How do you get a grip on a helical surface where leucines lie scattered among lysines, glutamates and aspartates? Covering a hydrophobic group usually pays, but taking water away from the charge next door can cost as much as it gains. That is the problem posed by our target, an HPt domain-containing protein from a Saprospiraceae bacterium, and we approach it with an antibody Fv.

The target sequence, which may be one domain of the protein: MEILIDLKLIREIVFRDDQLLKEMLDEWIQDSDLKMNAILEMVKANHTERLFNKIHELKTNFSMIHCPQGIQSCEQIIGFIERQDALDTLELNQLKLILSNVKKQLLNQIEHIK

The starting antibody: VH: EVQLQESGPSLVKPSQTLSLTCSVTGDSRTPDYWSWIRKFPGNKLEYMGYIDSEGDTDYHPSLKSRISITRDTSKNQYYLQLNSVTTEDTATYYCASYKDDVWGAGTTVTVSS VL: DIVLTQSPATLSVTPGDSVSLSCRASQSIDFELHWYQQKSHESPRLLIKYSSRSVSGIPSRFSGSGSGTDFTLSINSVETEDFGMYFCQQNFFPQFTFGGGTKLEIK

Nobody has measured binding here; every structure and outcome is a computed prediction. Antibody residues carry H: or L: for the heavy or light chain and are numbered sequentially along each, while target residues have no prefix. We compare each mutant with the reference, the best design so far, which at first is the starting antibody.

We begin in CDR-L3 with L:F93W, and predicted binding is essentially unchanged. The phenylalanine rests against K96, and the larger tryptophan keeps that contact while reaching L40. Elsewhere, H:K99 settles against E27. The extra contact brings no clear benefit, so we keep the phenylalanine.

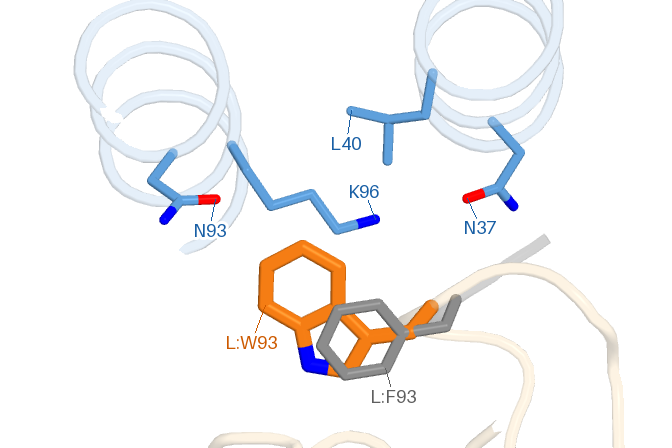
L:F93W near N37, L40 and K96, with the old side chain in gray, the new one in orange and target residues in blue. Here and below, any dashes link polar atoms that lie close in one sampled model; the text counts only contacts that most of the models share.

Next comes L:Y50S together with L:F96V, and this mutant ranks far lower. In the reference, L:Y50 in CDR-L2 lies against L107, and L:F96 in CDR-L3 against N37. With both rings gone, the antibody cannot be placed reliably on the target. Lost packing is a plausible cause, though this pair cannot tell us which substitution matters more.

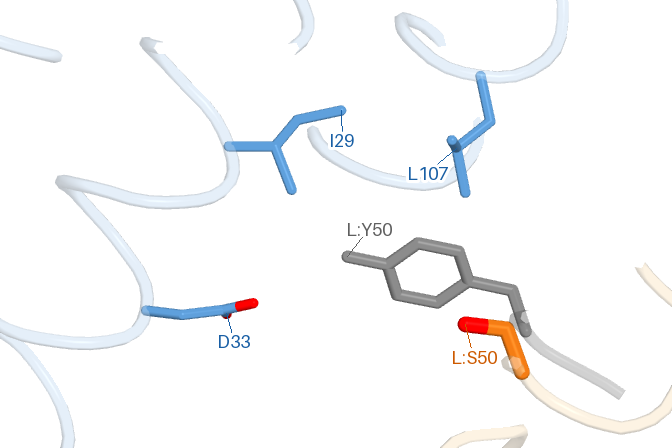
L:Y50S, with target residues I29, D33 and L107.

Pairing L:N91D with L:F93I in CDR-L3 leaves predicted affinity about where it was. The asparagine only grazes N37, the phenylalanine meets K96, and neither replacement holds a steady contact. L:D30 loses its hydrogen bond to S100, while H:K99 gains a salt bridge to D33 but approaches the like charge of K103. These changes may offset one another, and the reference stands.

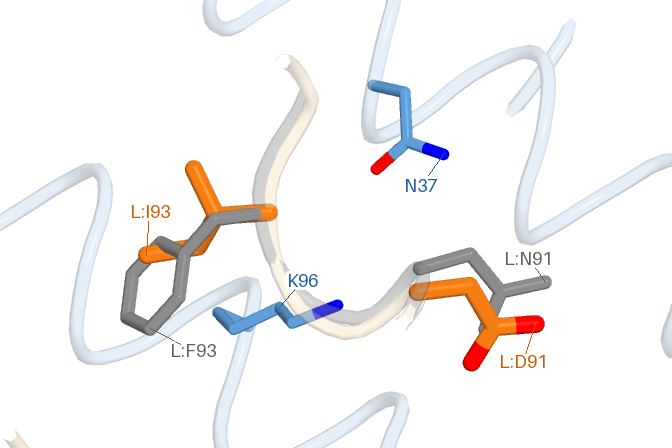
L:N91D and L:F93I, shown with N37 and K96.

In the same loop, L:P94H also ranks level with the reference. Proline sits against N37, L40 and E41, whereas histidine covers L40, E41 and K44. It looks like an even trade of one neighbor for another, and proline stays.

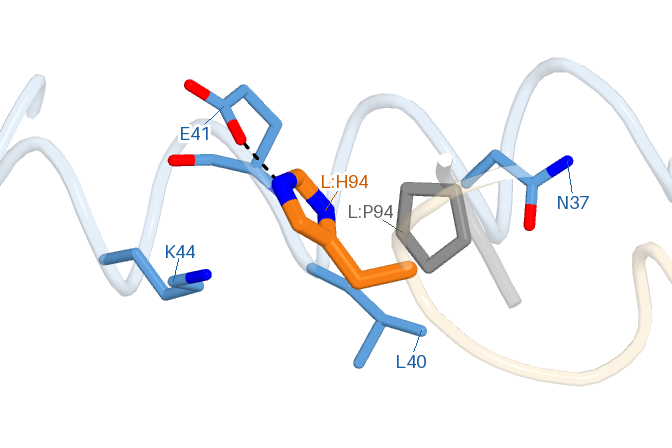
L:P94H beside N37, L40, E41 and K44.

With L:N91Y, predicted binding is weaker. The faint contact with N37 disappears, and the tyrosine finds no lasting partner on the target. The contacts do little to explain this result; perhaps the bulky ring crowds the antibody's own loops.

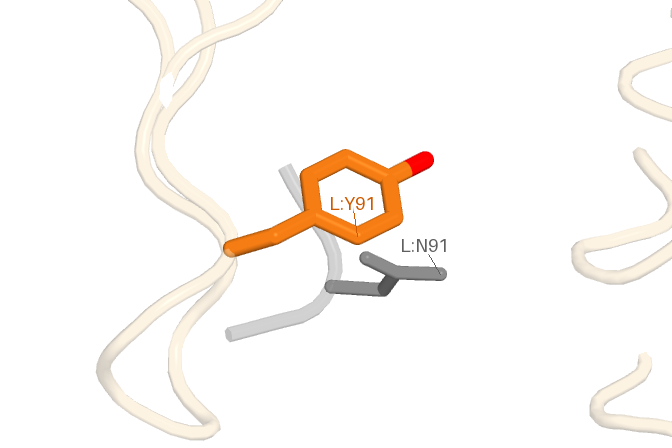
L:N91Y, with no target residue near enough to be drawn.

Now we move to CDR-L1 for L:F31L, whose predicted effect is strongly negative. The phenylalanine lies across K103, K104 and L107. Remember that a lysine has a long hydrocarbon stem beneath its charge, so lysines and a leucine together can make a good bed for a flat ring. The mutant yields no dependable binding pose, which suggests that hydrophobicity alone is not enough here.

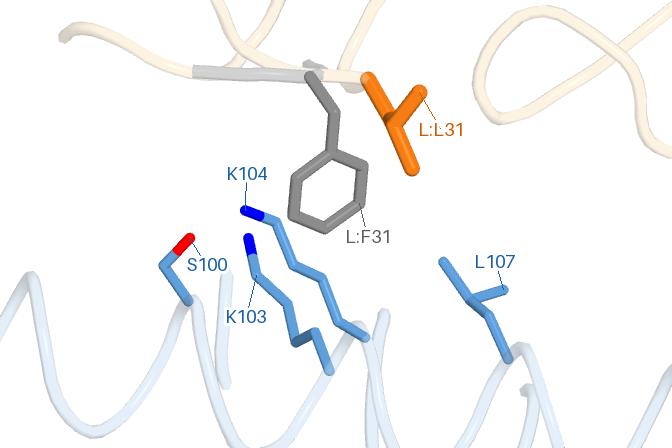
L:F31L among S100, K103, K104 and L107.

One residue along, L:E32S lowers predicted affinity. The glutamate forms a salt bridge with K103, although it also sits near the negative D33. Serine removes that repulsion but merely brushes K103. Further away, L:R53 loses its bonds to N108 and E111, L:Y50 gains contact with I29, and the heavy chain's salt bridges rearrange. The bridge to K103 seems worth its awkward neighbor.

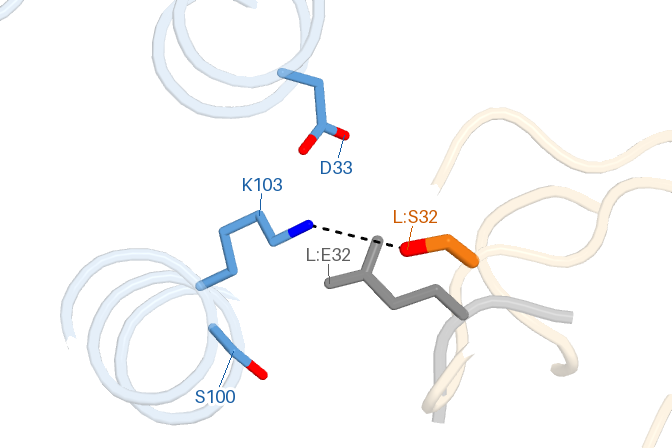
L:E32S, with D33, S100 and K103.

Back in CDR-L3, L:F92H ranks lower than the reference. Histidine preserves both the packing against K96 and the backbone hydrogen bond to it, so the local contacts offer no explanation. Elsewhere, L:R53 loses its hydrogen bond to N108, and the heavy chain gains salt bridges to K54 and D31. One possibility is that the more polar ring is costlier to bury.

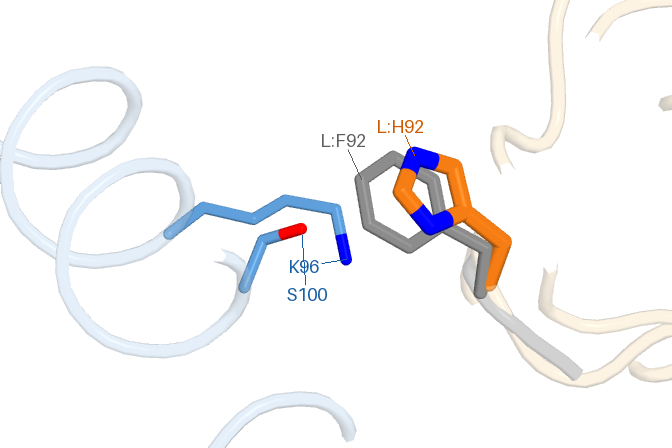
L:F92H next to K96 and S100.

What about L:F31R? Predicted binding is much weaker. The ring that covers K103, K104 and L107 is gone, and no trustworthy pose emerges, so we have no new contacts to inspect. We can reasonably infer that a positive side chain is unwelcome beside those lysines.

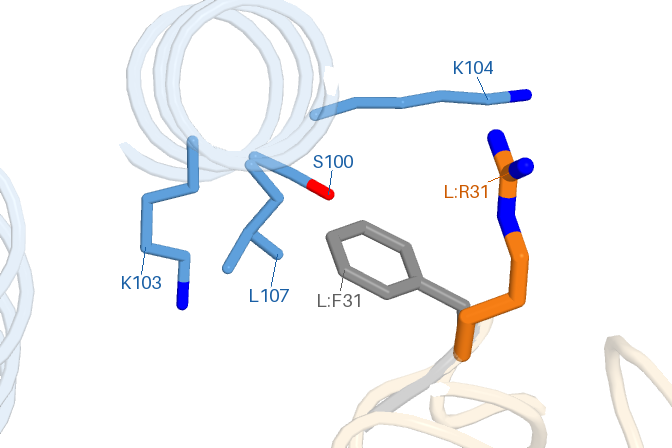
L:F31R laid onto the reference pose, with S100, K103, K104 and L107.

At the same position, L:F31M has a negative predicted effect. Methionine still lies along K103 and K104, but it gives up L107. The penalty is milder than with leucine or arginine, perhaps because a flexible, unbranched, nonpolar chain can partly imitate the ring. Our reference is still the starting antibody.

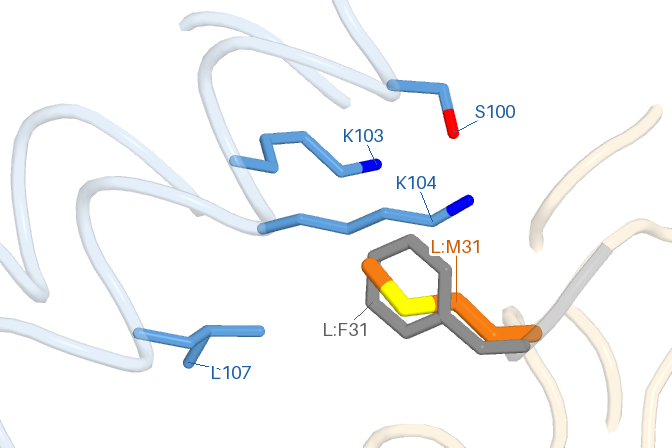
L:F31M, shown with S100, K103, K104 and L107.

We cross to CDR-H1 for H:D32N, and predicted affinity is higher. The aspartate has no consistent contact with the target, and the asparagine only skims L34, so direct contacts hardly account for the gain. Removing a negative charge may help in a loop that faces E27 and D31. This mutant becomes the reference.

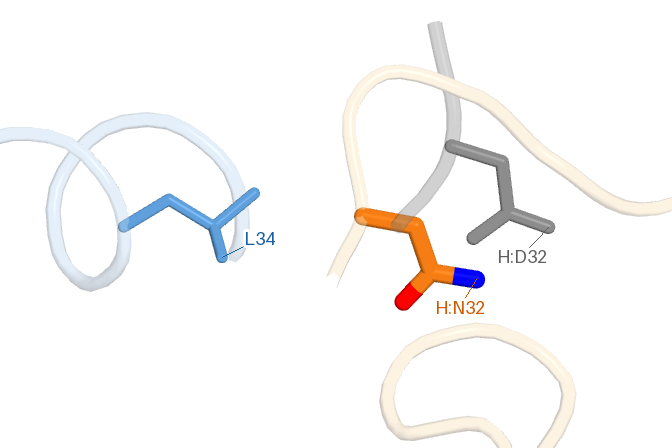
H:D32N near target residue L34.

On that background, H:Y33A makes predicted binding stronger. The tyrosine is in contact with L34, and so is the much smaller alanine, but now H:N32 and H:Y50 close in on that leucine too. There are apparent costs: H:R29 loses its salt bridge to E27, H:Y98 loses a hydrogen bond to D33, and H:E54 approaches the like charge of D31. Removing the ring plausibly lets its neighbors fit better around L34. We carry the alanine forward.

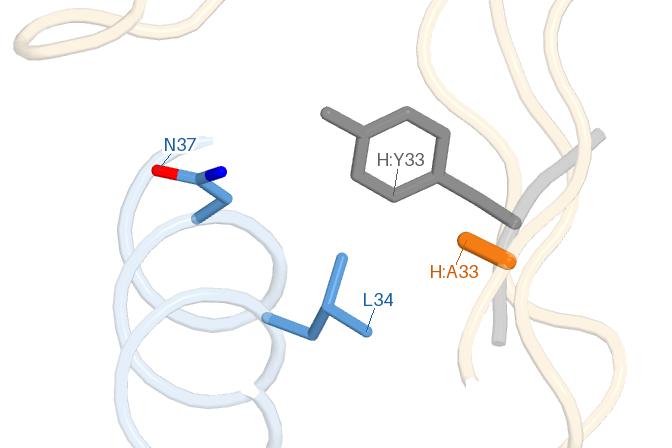
H:Y33A, with L34 and N37.

Returning to CDR-L3, L:P94T has a neutral predicted effect. Threonine keeps the contacts with N37 and L40 and lets go of E41, while H:E54 is no longer close to D31. As with histidine, the position tolerates the change without profiting, so the reference keeps its proline.

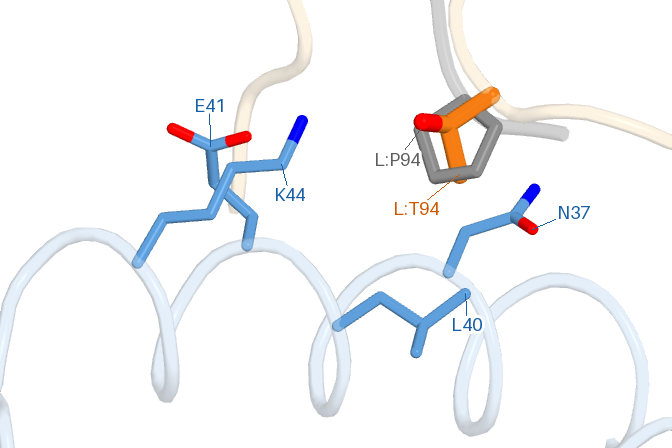
L:P94T alongside N37, L40, E41 and K44.

In CDR-L2, L:Y50V gives a much lower predicted affinity. Tyrosine lies against L107, which the shorter valine scarcely reaches. New hydrogen bonds from H:N32 to Q30 and from H:Y98 to N37 do not make up the difference. Because this substitution comes alone, it suggests that losing the tyrosine could also explain the earlier pair containing L:Y50S.

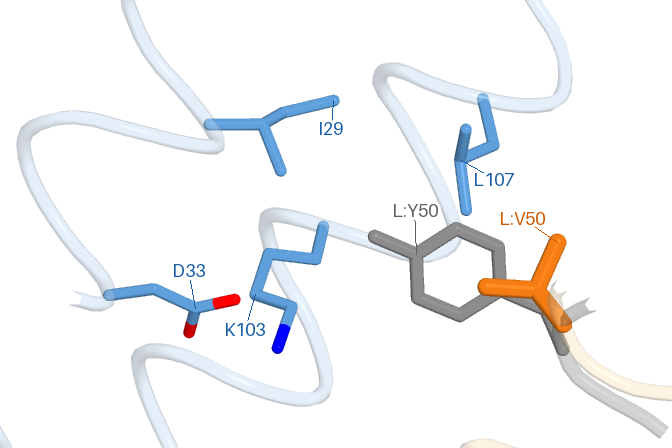
L:Y50V, with I29, D33, K103 and L107.

The mutant combining H:K99N and L:F96L ranks about the same as the reference. At this stage H:K99, in CDR-H3, forms a salt bridge with E27 and leans on Q30; asparagine makes only glancing contact with Q30 and D33. The leucine loses the phenylalanine's marginal touch on N37, and L:F31 picks up S100. Neither original side chain appears essential in this setting, but with no gain we retain both.

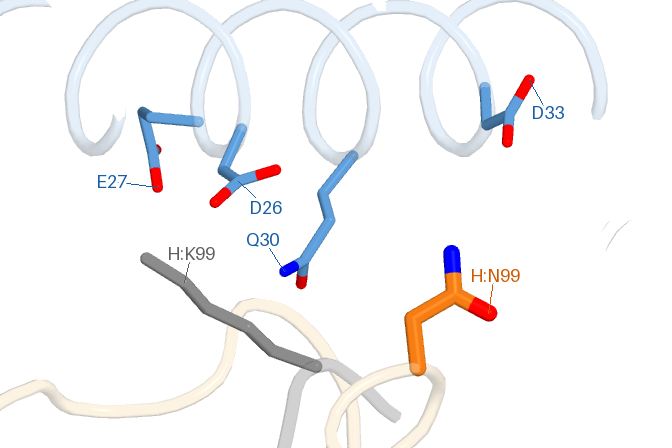
H:K99N near D26, E27, Q30 and D33.

Now take H:Y50P, in CDR-H2, where predicted binding is weaker. This tyrosine covers L34 and hydrogen bonds to N37, and proline does neither. H:N32 also comes away from L34, and H:E54 loses a salt bridge to K35. The lost contacts are a likely cause, although proline may distort the backbone as well.

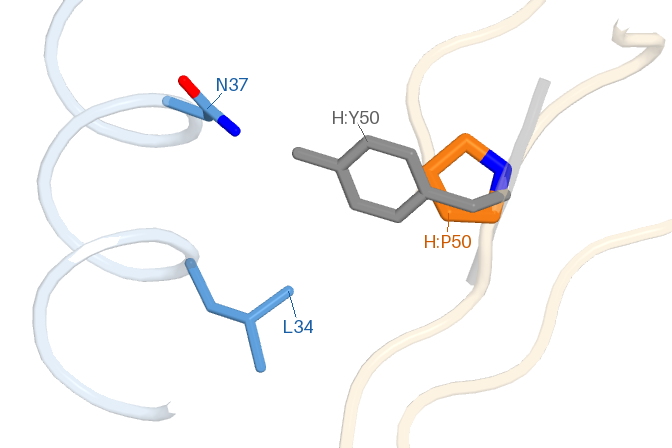
H:Y50P, shown with L34 and N37.

For L:E32L, the predicted effect is large and negative. Leucine cannot replace the salt bridge to K103, and it only just reaches that lysine and S100. L:D30 also loses a salt bridge to K104, and L:P94 parts from N37. A small polar residue and a hydrophobic one have now both ranked below glutamate, which points to the value of its charge.

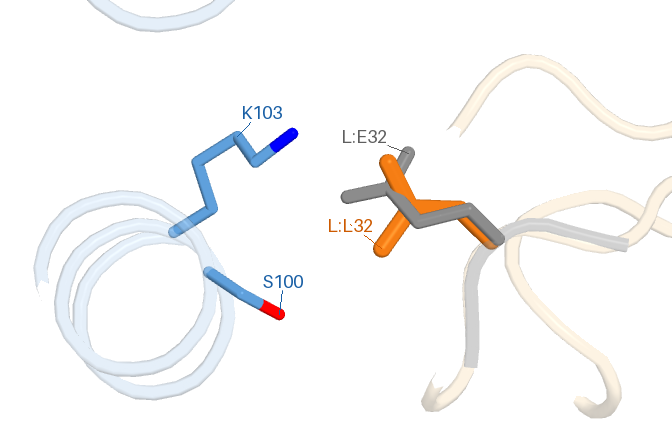
L:E32L beside S100 and K103.

Then we have H:D58I with L:F92W, and the pair ranks higher. In CDR-H2, an aspartate close to the negative E41 becomes an isoleucine that nestles against N37 and E41. In CDR-L3, tryptophan drops the backbone hydrogen bond to K96 but spreads across K96, L97 and S100. Around them, L:F93 gains D33 and M36, H:N32 hydrogen bonds to Q30, and L:Q95 loses its hydrogen bond to E41. Less repulsion and broader packing are both credible reasons, and we cannot divide the credit. Both substitutions are kept.

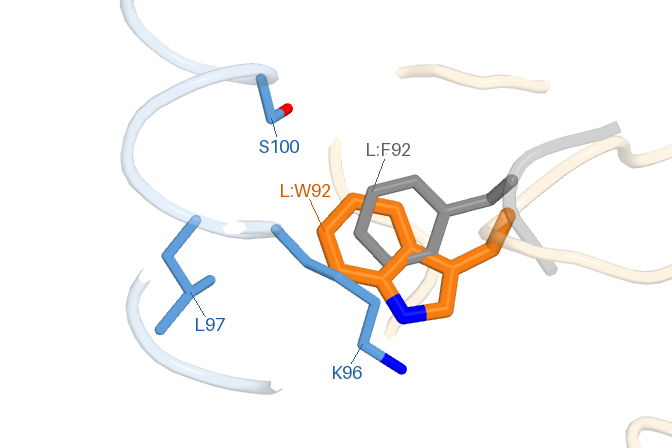
L:F92W, with K96, L97 and S100.

That makes our best design the one carrying H:D32N, H:Y33A, H:D58I and L:F92W, with predicted binding far stronger than at the start.

Here is its sequence: VH: EVQLQESGPSLVKPSQTLSLTCSVTGDSRTPNAWSWIRKFPGNKLEYMGYIDSEGDTIYHPSLKSRISITRDTSKNQYYLQLNSVTTEDTATYYCASYKDDVWGAGTTVTVSS VL: DIVLTQSPATLSVTPGDSVSLSCRASQSIDFELHWYQQKSHESPRLLIKYSSRSVSGIPSRFSGSGSGTDFTLSINSVETEDFGMYFCQQNWFPQFTFGGGTKLEIK

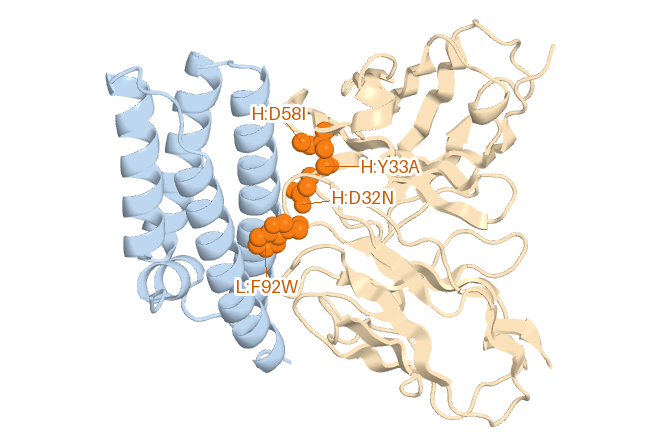
The whole final complex, with the target in pale blue, the antibody in pale orange and the side chains that differ from the start as orange spheres.

So what does this target want from a binder? Along K103, K104 and L107, the predictions favor aromatic rings with an acid beside them: phenylalanine at L:31, tyrosine at L:50, and glutamate at L:32 to pair with K103. Every mutant that alters one of these has lower predicted affinity. Near K96, they favor a large hydrophobic ring at L:92, with phenylalanine preferred to histidine, and tryptophan supported only in the company of H:D58I.

Around L34, the predictions favor a neutral asparagine at H:32, a small alanine at H:33, and a tyrosine at H:50 that also bonds to N37. Isoleucine at H:58 appears to suit the surface by E41, though it is never tested alone. Salt bridges from H:E54, H:D56 and L:R53 also feature in the modelled interface, but no substitution probes them directly. The changes tried at L:93, L:94 and H:99 make little difference.

The things to avoid, by these predictions, are giving up the rings over L107, placing a positive charge beside K103 and K104, and removing the acid that faces K103, along with tyrosine at L:91 and proline at H:50. What they favor overall is close coverage of L34 and L107, with charges that complement the residues around them.